Design review of a minibinder against a Bacillales MerR family transcriptional regulator

Target sequence: MKRISQRRVSHLIESLRDKKVMMIGTVAEITGLSERQIRYYEQKQLIFPFRTATGNRKYSFSDIEKLIEIAEKVEEGVRTSEILEDLNRAERSSISNKELIQGQINSHFRQSGRK

Starting binder sequence: MSEKEELKKIFEELLKEALPEEFKENEDLFSDIVKAFVKRFGGAFIRIARYIKKKDPKARKEFLKFFEELIKEAAKKLLQ

Folding the sequences together gives this model.
Amino acid sequence: MKRISQRRVSHLIESLRDKKVMMIGTVAEITGLSERQIRYYEQKQLIFPFRTATGNRKYSFSDIEKLIEIAEKVEEGVRTSEILEDLNRAERSSISNKELIQGQINSHFRQSGRK
Amino acid sequence: MSEKEELKKIFEELLKEALPEEFKENEDLFSDIVKAFVKRFGGAFIRIARYIKKKDPKARKEFLKFFEELIKEAAKKLLQ
């Protein structure tokens, strides 16, 4: 048995989360969304499935995570337009949050940190 | 509070079932694998698991089956 390092484990596992392996039928069963809804959210660029040579769609864990976030809002009665706005806003806030944390740690906040 | 510890136990159970015995005999290696899965998949797994708990048992079975196969694939690549 070859010696296996934590670095190799972490690298491999990192790639697995984004690996496109799930067919749309399985995704629909997991999320409770219809295949039509799933394709609609692809059209709106909220998820990015891989298209196989035969035209089938494959999804990753990251795609499922996003779709479940959407499915939860749908169950709450949130309108599609609001779901799209909320997800776009959350994505921008997440980016800003990373910049804030790094800026505070390094004593250089992009907006107010003046280095 | 105990969510991270509960997640760790869930991954330990799944990995014990899916991994070859050689990965489980080395406690340091097994612990590292569990930590890596918790780090990379923890948030996603919790969100999916909570959602599926409210849903059809069939969905839970399909998700766990898929996750187990993903672990087996990872183990094969680590042996190469």
């Amino acid at each position: 048995m070859k010696r296996i390092s934590q670095r190799r484990v972490s690298h491999l596992i990192e790639s697995l989360r984004d690996k496109k392996v799930m067919m749309i039928g399985t995704v629909a069963e997991i999320t409770g969304l219809s295949e039509r809804q799933i394709r609609y959210y692809e059209q709106k660029q909220l998820i990015f499935p891989f298209r196989t040579a035969t035209g089938n769609r494959k999804y990753s864990f990251s795609d499922i995570e996003k779709l479940i976030e959407i499915a939860e809002k749908v169950e709450e009665g949130v309108r599609t337009s609001e779901i799209l706005e909320d997800l776009n806003r959350a994505e921008r806030s997440s980016i800003s949050n990373k910049e804030l944390i790094q800026g505070q740690i390094n004593s250089h906040f992009r907006q107010s940190g003046r280095k | 509070m105990s969510e991270k510890e509960e997640l760790k136990k869930i991954f330990e159970e799944l990995l014990k079932e899916a991994l070859p015995e050689e990965f489980k005999e080395n406690e340091d290696l097994f612990s590292d694998i569990v930590k890596a899965f918790v780090k990379r998949f923890g948030g996603a797994f919790i969100r999916i698991a909570r959602y599926i708990k409210k849903k059809d048992p069939k969905a839970r079975k399909e998700f766990l089956k898929f996750f187990e196969e993903l672990i087996k694939e990872a183990a094969k690549k680590l042996l190469q």

The 80-residue binder initially laid its third and fourth helices across a largely helical site. Target Val9, Leu12, Ile13, Leu16, Ile30, Phe61 and Ile68 offered nonpolar surface, bordered by charged residues including Arg17, Lys19, Glu29 and Glu75. All structures and effects described here came from computational prediction, not measurement, and real binding may differ. Replacements were made in the binder, each mutant being compared with the parent, the best design up to that point.

The first mutant combined p.Phe37Trp and p.Ile48Phe, enlarging residues that rested on target Ile13 and Phe61, respectively. Predicted recognition of the target was poorer. The mutant could not be placed reliably, perhaps because one or both larger rings did not fit.

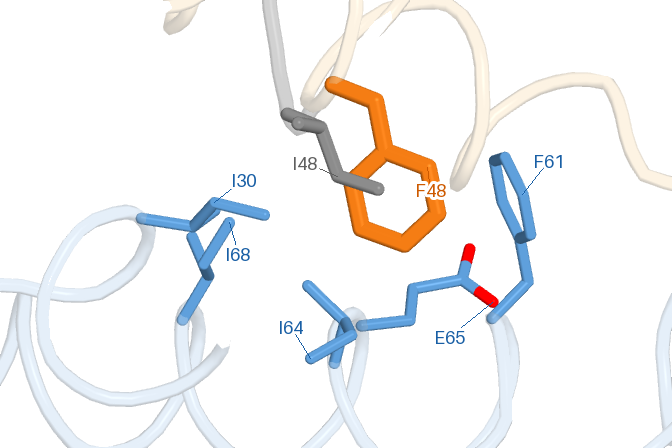
The p.Ile48Phe replacement overlaid on the parent's pose near target Ile30, Phe61 and Ile68, with the old side chain gray, the new one orange and target residues blue. Dashes in these pictures mark polar contacts in a single prediction; the description keeps to bonds found in a majority of the models.

Next came p.Ala36Glu and p.Lys61Glu. Ala36 only grazed target Val9, Ser10 and Ile13, and Lys61 had no lasting contact. Modelled binding was greatly enhanced, and this mutant became the parent. Glu36 packed against all those residues and hydrogen-bonded to target Ser10, while position 61 stayed out of contact. Filling that gap with a polar-tipped chain probably helped, though the replacements were not tested separately.

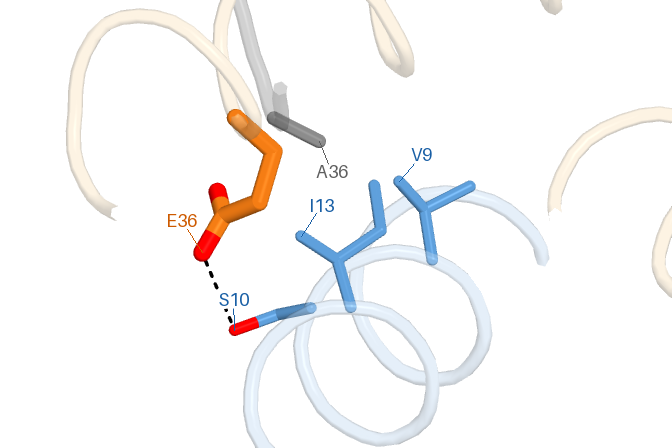
The p.Ala36Glu replacement beside target Val9, Ser10 and Ile13.

A mutant with p.Leu70Phe and p.Leu78Trp was built from this parent, in which Leu70 touched target Leu16, and Leu78 touched target Arg8, Val9 and Leu12. It was predicted to be much the weaker binder. No dependable pose emerged, again suggesting limited room for added aromatic bulk.

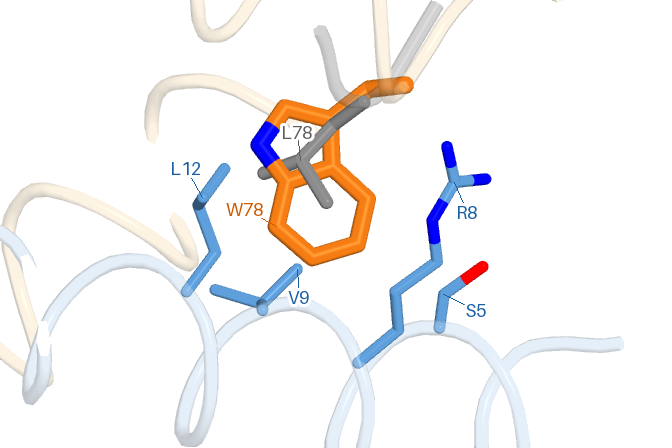
The p.Leu78Trp replacement overlaid on the parent's pose near target Arg8, Val9 and Leu12.

The pair p.Arg40Ile and p.Glu62Leu removed two charges. Arg40 lay on target Ile13 and formed a salt bridge with target Glu14, while Glu62 pressed against the like-charged target Glu29. The prediction was an improvement, and both replacements were kept. Ile40 retained the packing without the salt bridge, and Leu62 lay against target Glu29 and Ile30. Relieved repulsion and added nonpolar contact plausibly outweighed the lost ion pair.

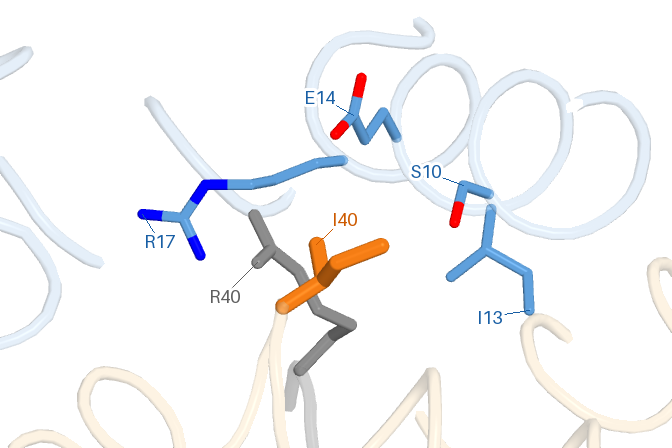
The p.Arg40Ile replacement among target Ser10, Ile13, Glu14 and Arg17.

Another mutant carried p.Glu17Trp, p.Glu36Asp and p.Leu64His. Only Glu36 had engaged the target, by now hydrogen-bonding to both its Gln6 and Ser10. The computed interaction lost much of its strength. Asp36 kept those bonds and its packing, so the contacts did not explain the drop. The other replacements may have disturbed the binder's own fold.

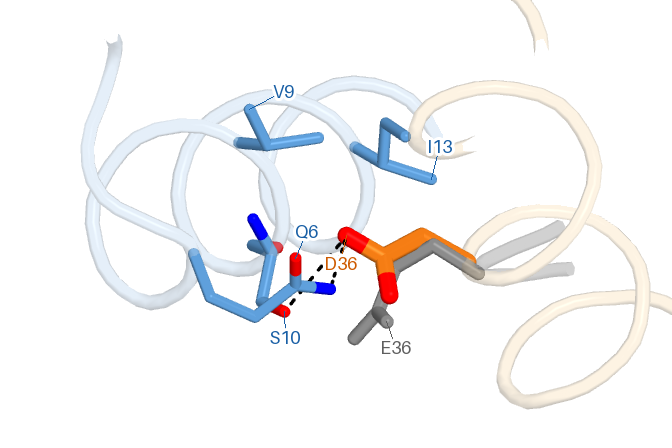
The p.Glu36Asp replacement facing target Gln6, Val9, Ser10 and Ile13.

The replacements p.Tyr51Arg and p.Lys55Arg followed. Tyr51 lay across target Ile68, Ala71 and Glu72 and hydrogen-bonded to target Glu75, whereas Lys55 had no stable partner. Predicted recognition was essentially intact, and the parent was retained. Arg51 formed a salt bridge with target Glu75, and the arginines bonded to the target backbone at Thr31 and Ile30. These gains apparently offset lost packing, including that on target Ala71 and Glu72.

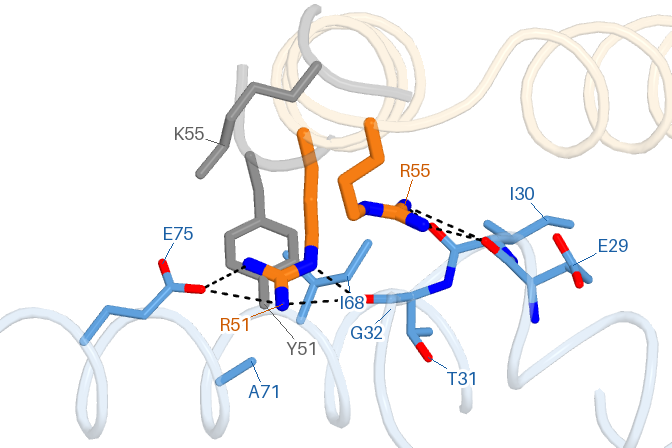
The p.Tyr51Arg and p.Lys55Arg replacements near target Ile30, Thr31, Ile68 and Glu75.

In the mutant bearing p.Glu17Arg, p.Ile40Ala and p.Phe66Leu, Glu17 had been out of contact, Ile40 had covered target Ile13 and Glu14, and Phe66 had covered target Val21, Met22 and Phe61. Expected binding was diminished. Ala40 lost its packing and Leu66 reached only target Met22, so the smaller side chains probably buried too little surface.

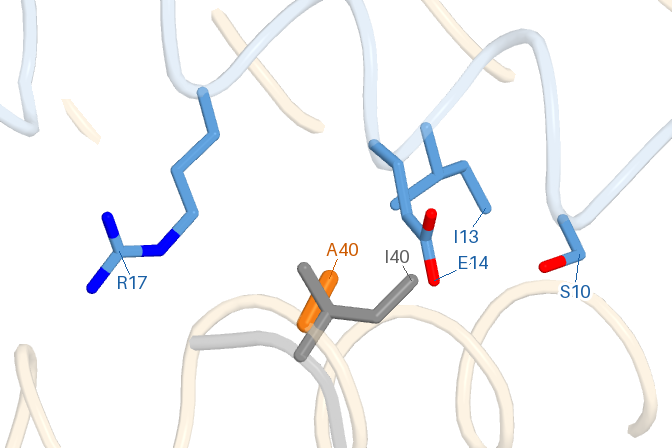
The p.Ile40Ala replacement near target Ile13, Glu14 and Arg17.

A mutant was then built with p.Glu17Ala, p.Arg60Lys and p.Lys65Glu, all at positions without persistent target contact. It was modelled as the weaker binder. The new residues made no steady contact either, leaving the result unexplained by the interface.

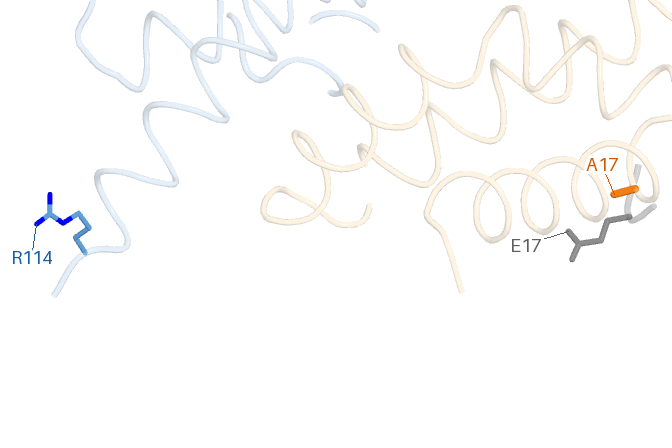
The p.Glu17Ala replacement, drawn with target Arg114.

The combination of p.Phe41Ile and p.Tyr51Arg altered a ring lying on target Ile13, Leu16, Arg17 and Phe61, along with the tyrosine on target Ile68, Ala71 and Glu72. The model indicated impairment. Ile41 missed target Leu16, Arg51 traded part of the tyrosine's packing for polar bonds, and binder Glu36 lost packing on target Ser10 and Ile13. Thinner coverage may have been the cost.

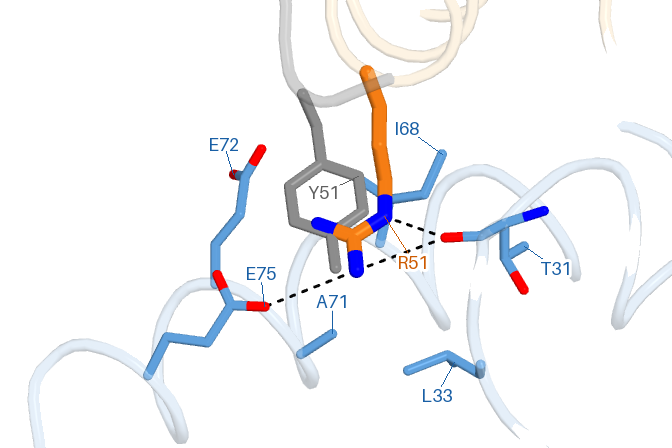
The p.Tyr51Arg replacement near target Thr31, Ile68, Ala71 and Glu75.

The same two aromatic positions changed in a mutant with p.Phe41Ala, p.Tyr51Arg and p.Ala49Met, the last at a position clear of the target. The predicted interaction kept roughly the strength of the parent, which stayed in place. Ala41 touched only target Phe61, Arg51 again paired with target Glu75, and Met49 found no partner. The ring at position 41 thus seemed dispensable, although the contacts did not show why this mutant fared better than the preceding one.

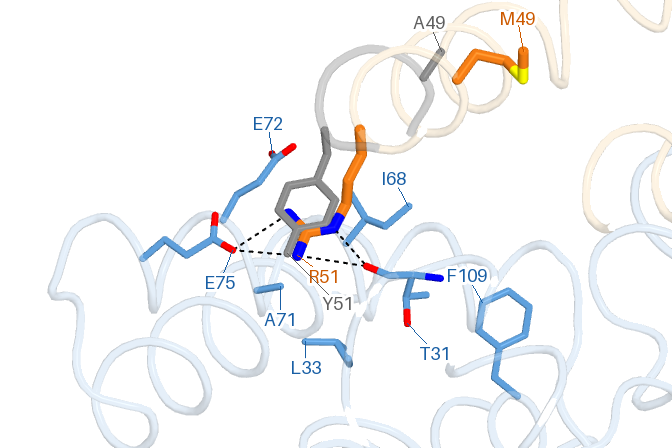
The p.Tyr51Arg and p.Ala49Met replacements, drawn with target Thr31, Ile68, Glu75 and Phe109.

With p.Glu17Ala, p.Glu36Asp and p.Glu68Gln, the only contacting residue changed was Glu36, the partner of target Gln6 and Ser10. Computed recognition was far poorer. Asp36 kept its hydrogen bonds but lost target Val9, a contact it had retained earlier. Both Asp36 mutants fared badly, hinting that chain length mattered, but both had also lost binder Glu17, as had two other weakened mutants.

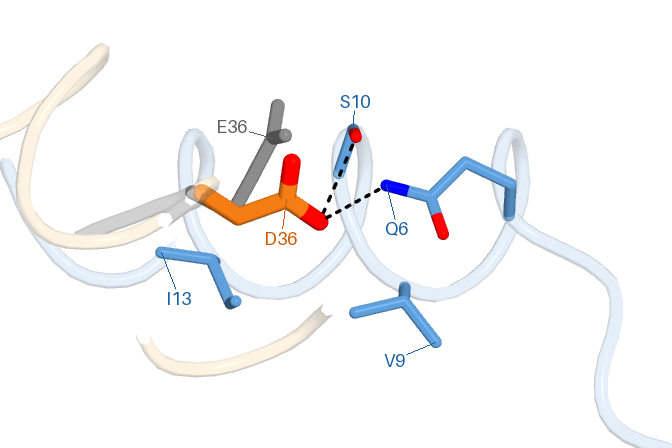
The p.Glu36Asp replacement alongside target Gln6, Val9, Ser10 and Ile13.

Next, p.Ala44Arg replaced a small residue tucked against target Phe61 and Glu65, and p.Tyr51Met replaced the tyrosine bonded to target Glu75. Predicted binding was sharply diminished. Arg44 gained a salt bridge to target Glu65 but approached the positive target Arg17, and Met51 touched only target Ile68. Repulsion and the loss of the tyrosine's contacts could both have contributed.

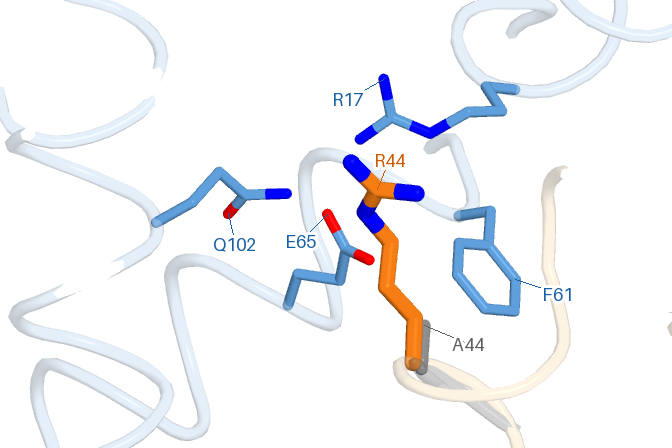
The p.Ala44Arg replacement near target Arg17, Phe61 and Glu65, with the parent overlaid on the mutant's pose.

A further mutant was built with p.Phe41Ile, p.Ala59Ser and p.Leu79Ile. Phe41 sat between target Ile13, Leu16, Arg17 and Phe61, Ala59 touched target Ile30, and Leu79 had no regular contact. It was predicted to be the stronger binder and became the parent. Ser59 kept its packing and added a hydrogen bond to the backbone of target Glu29. Ile41 gave up target Leu16, which binder Leu70 picked up, and Ile79 remained uninvolved. The serine's bond was a plausible benefit, while Ile41, seen earlier in a weaker mutant, could not be credited alone.

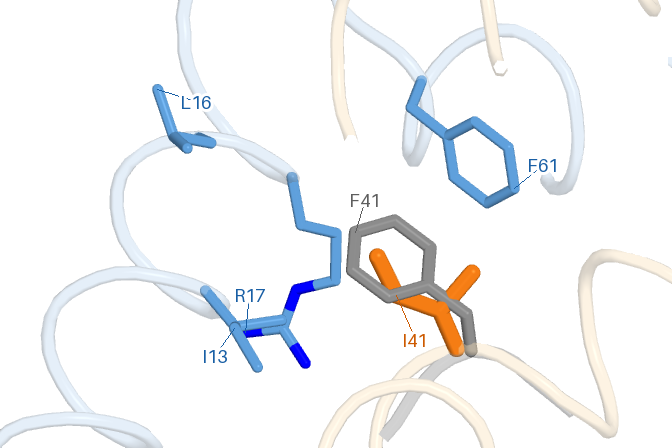
The p.Phe41Ile replacement among target Ile13, Leu16, Arg17 and Phe61.

On this parent, p.Asp32Met changed a residue with no consistent contact, and p.Tyr51Arg changed the tyrosine spanning target Ile68 to Glu75. The computed effect was an impairment. Met32 reached target Gln6 and Val9, but binder Ile48 lost target Glu65 and binder Ser59 lost target Ile30. The added packing seemingly failed to repay the losses around Arg51.

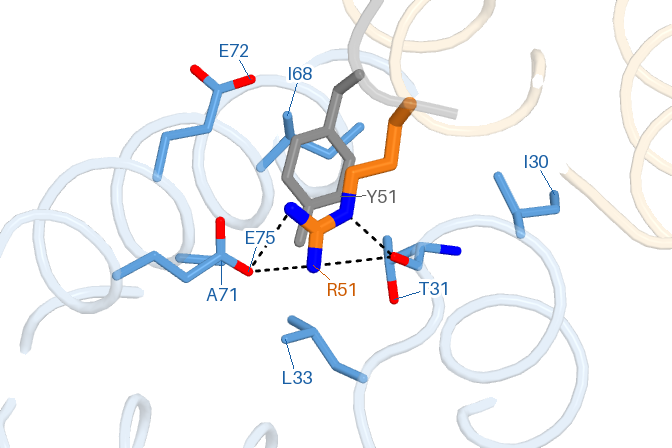
The p.Tyr51Arg replacement near target Ile30, Thr31, Ile68 and Glu75.

Then p.Tyr51Arg, at the same contact, was paired with p.Ile33Val, where Ile33 only brushed target Val9 and Ile13. The modelled interaction lost strength against the parent. Val33 remained marginal, and Arg51 held only target Ile68 and Glu75, suggesting that a salt bridge was an incomplete substitute for the ring.

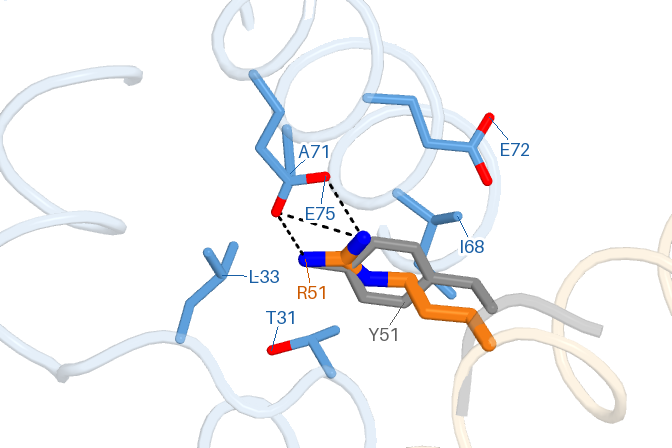
The p.Tyr51Arg replacement facing target Ile68, Ala71, Glu72 and Glu75.

Another mutant joined p.Tyr51Arg to p.Gln80Ser, at the binder's noncontacting terminus. Recognition was predicted to be far poorer. Arg51 again lacked the tyrosine's packing on target Ala71 and Glu72, binder Asp56 came near the like-charged target Glu29, and Ser80 made no contact. Similar changes had accompanied milder outcomes, so the size of this loss was unexplained.

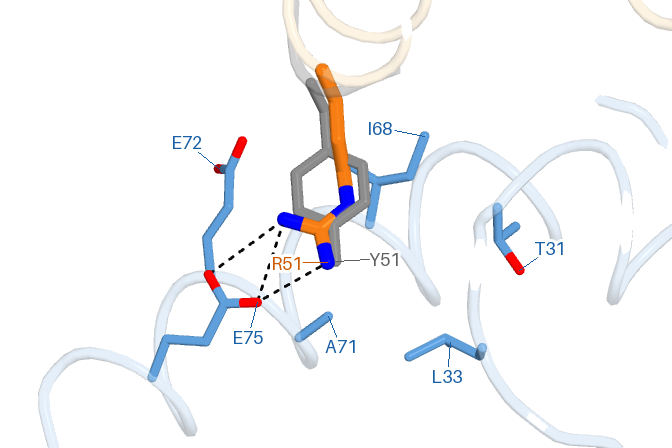
The p.Tyr51Arg replacement, drawn with target Thr31, Leu33, Ile68 and Glu75.

The replacements p.Asp32Met and p.Tyr51Arg returned with p.Lys55Arg, where Lys55 now skimmed target Thr31. Expected binding was diminished. Met32 again covered target Gln6 and Val9, and Arg55 bonded to the backbone of target Glu29 and Ile30. Binder Arg47 lost its salt bridge to target Glu69, however, and Ile48 and Ser59 lost packing, which may have outweighed the gains.

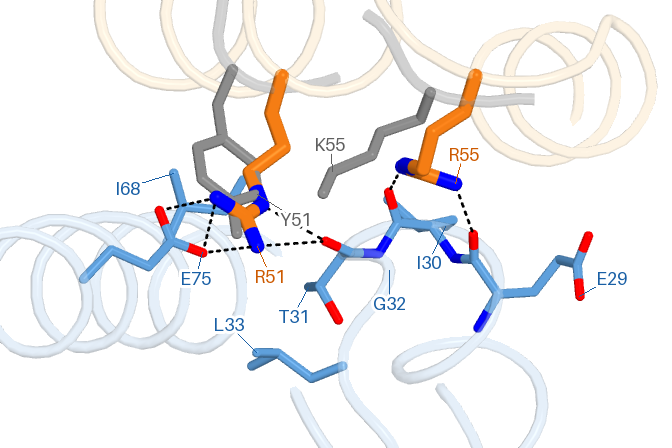
The p.Tyr51Arg and p.Lys55Arg replacements near target Glu29, Ile30, Thr31 and Glu75.

A mutant was also built with p.Lys8Arg, p.Asp32Met and p.Lys77Glu. Of the original residues, only Lys77 made steady contact, lying on target Leu12 near the like-charged target Lys19. This was predicted to be the weaker binder. Glu77 removed that repulsion while keeping its packing, Met32 reached target Gln6 and Val9, and binder Arg8 stayed clear. These favorable-looking contacts did not account for the decline.

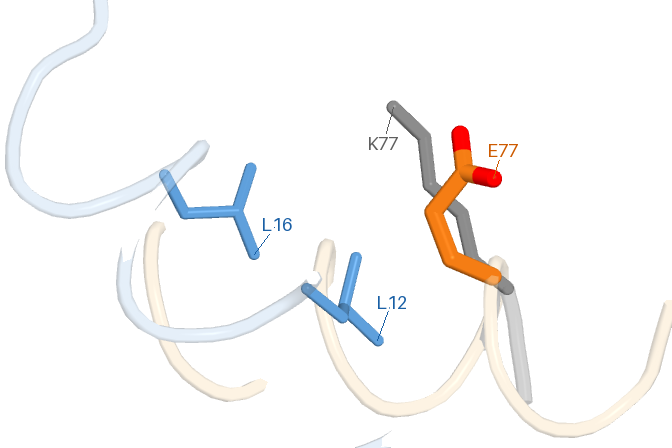
The p.Lys77Glu replacement beside target Leu12 and Leu16.

The best design overall carried p.Ala36Glu, p.Arg40Ile, p.Phe41Ile, p.Ala59Ser, p.Lys61Glu, p.Glu62Leu and p.Leu79Ile. It was predicted to bind far better than the starting design, with a confidently modelled interface.

Final binder sequence: MSEKEELKKIFEELLKEALPEEFKENEDLFSDIVKEFVKIIGGAFIRIARYIKKKDPKSRELFLKFFEELIKEAAKKLIQ

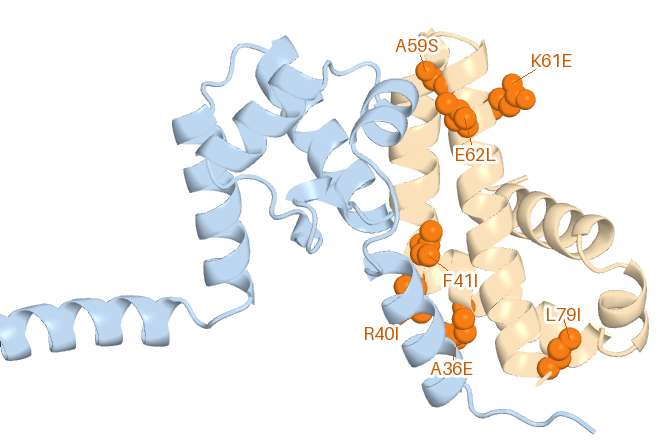
The whole final complex, with the target pale blue, the binder pale orange and side chains that differ from the start shown as orange spheres.

The predictions favored a nonpolar core with polar bonds at its edges. Binder Phe37, Ile40 and Ile41 covered target Ile13, while Ile41, Ala44, Ile48, Phe63, Phe66, Phe67 and Leu70 surrounded target Phe61, and Leu78 covered target Val9 and Leu12. At the edges, the favored binder residues were glutamate at 36 for target Gln6 and Ser10, serine at 59 and leucine at 62 for target Glu29 and Ile30, and tyrosine at 51 for target Ile68 through Glu75. Binder Arg47 and Glu73 supplied salt bridges to target Glu69 and Lys19.

The predictions argued against larger aromatics at binder positions 37, 48, 70 and 78, shortened side chains at 36, 40 and 66, and like charges beside target Arg17 or Glu29. Mutants with Arg51 at best matched their parent, and none with Met32 or without binder Glu17 did even that. Because every mutant combined replacements, these preferences remained inferences rather than isolated effects.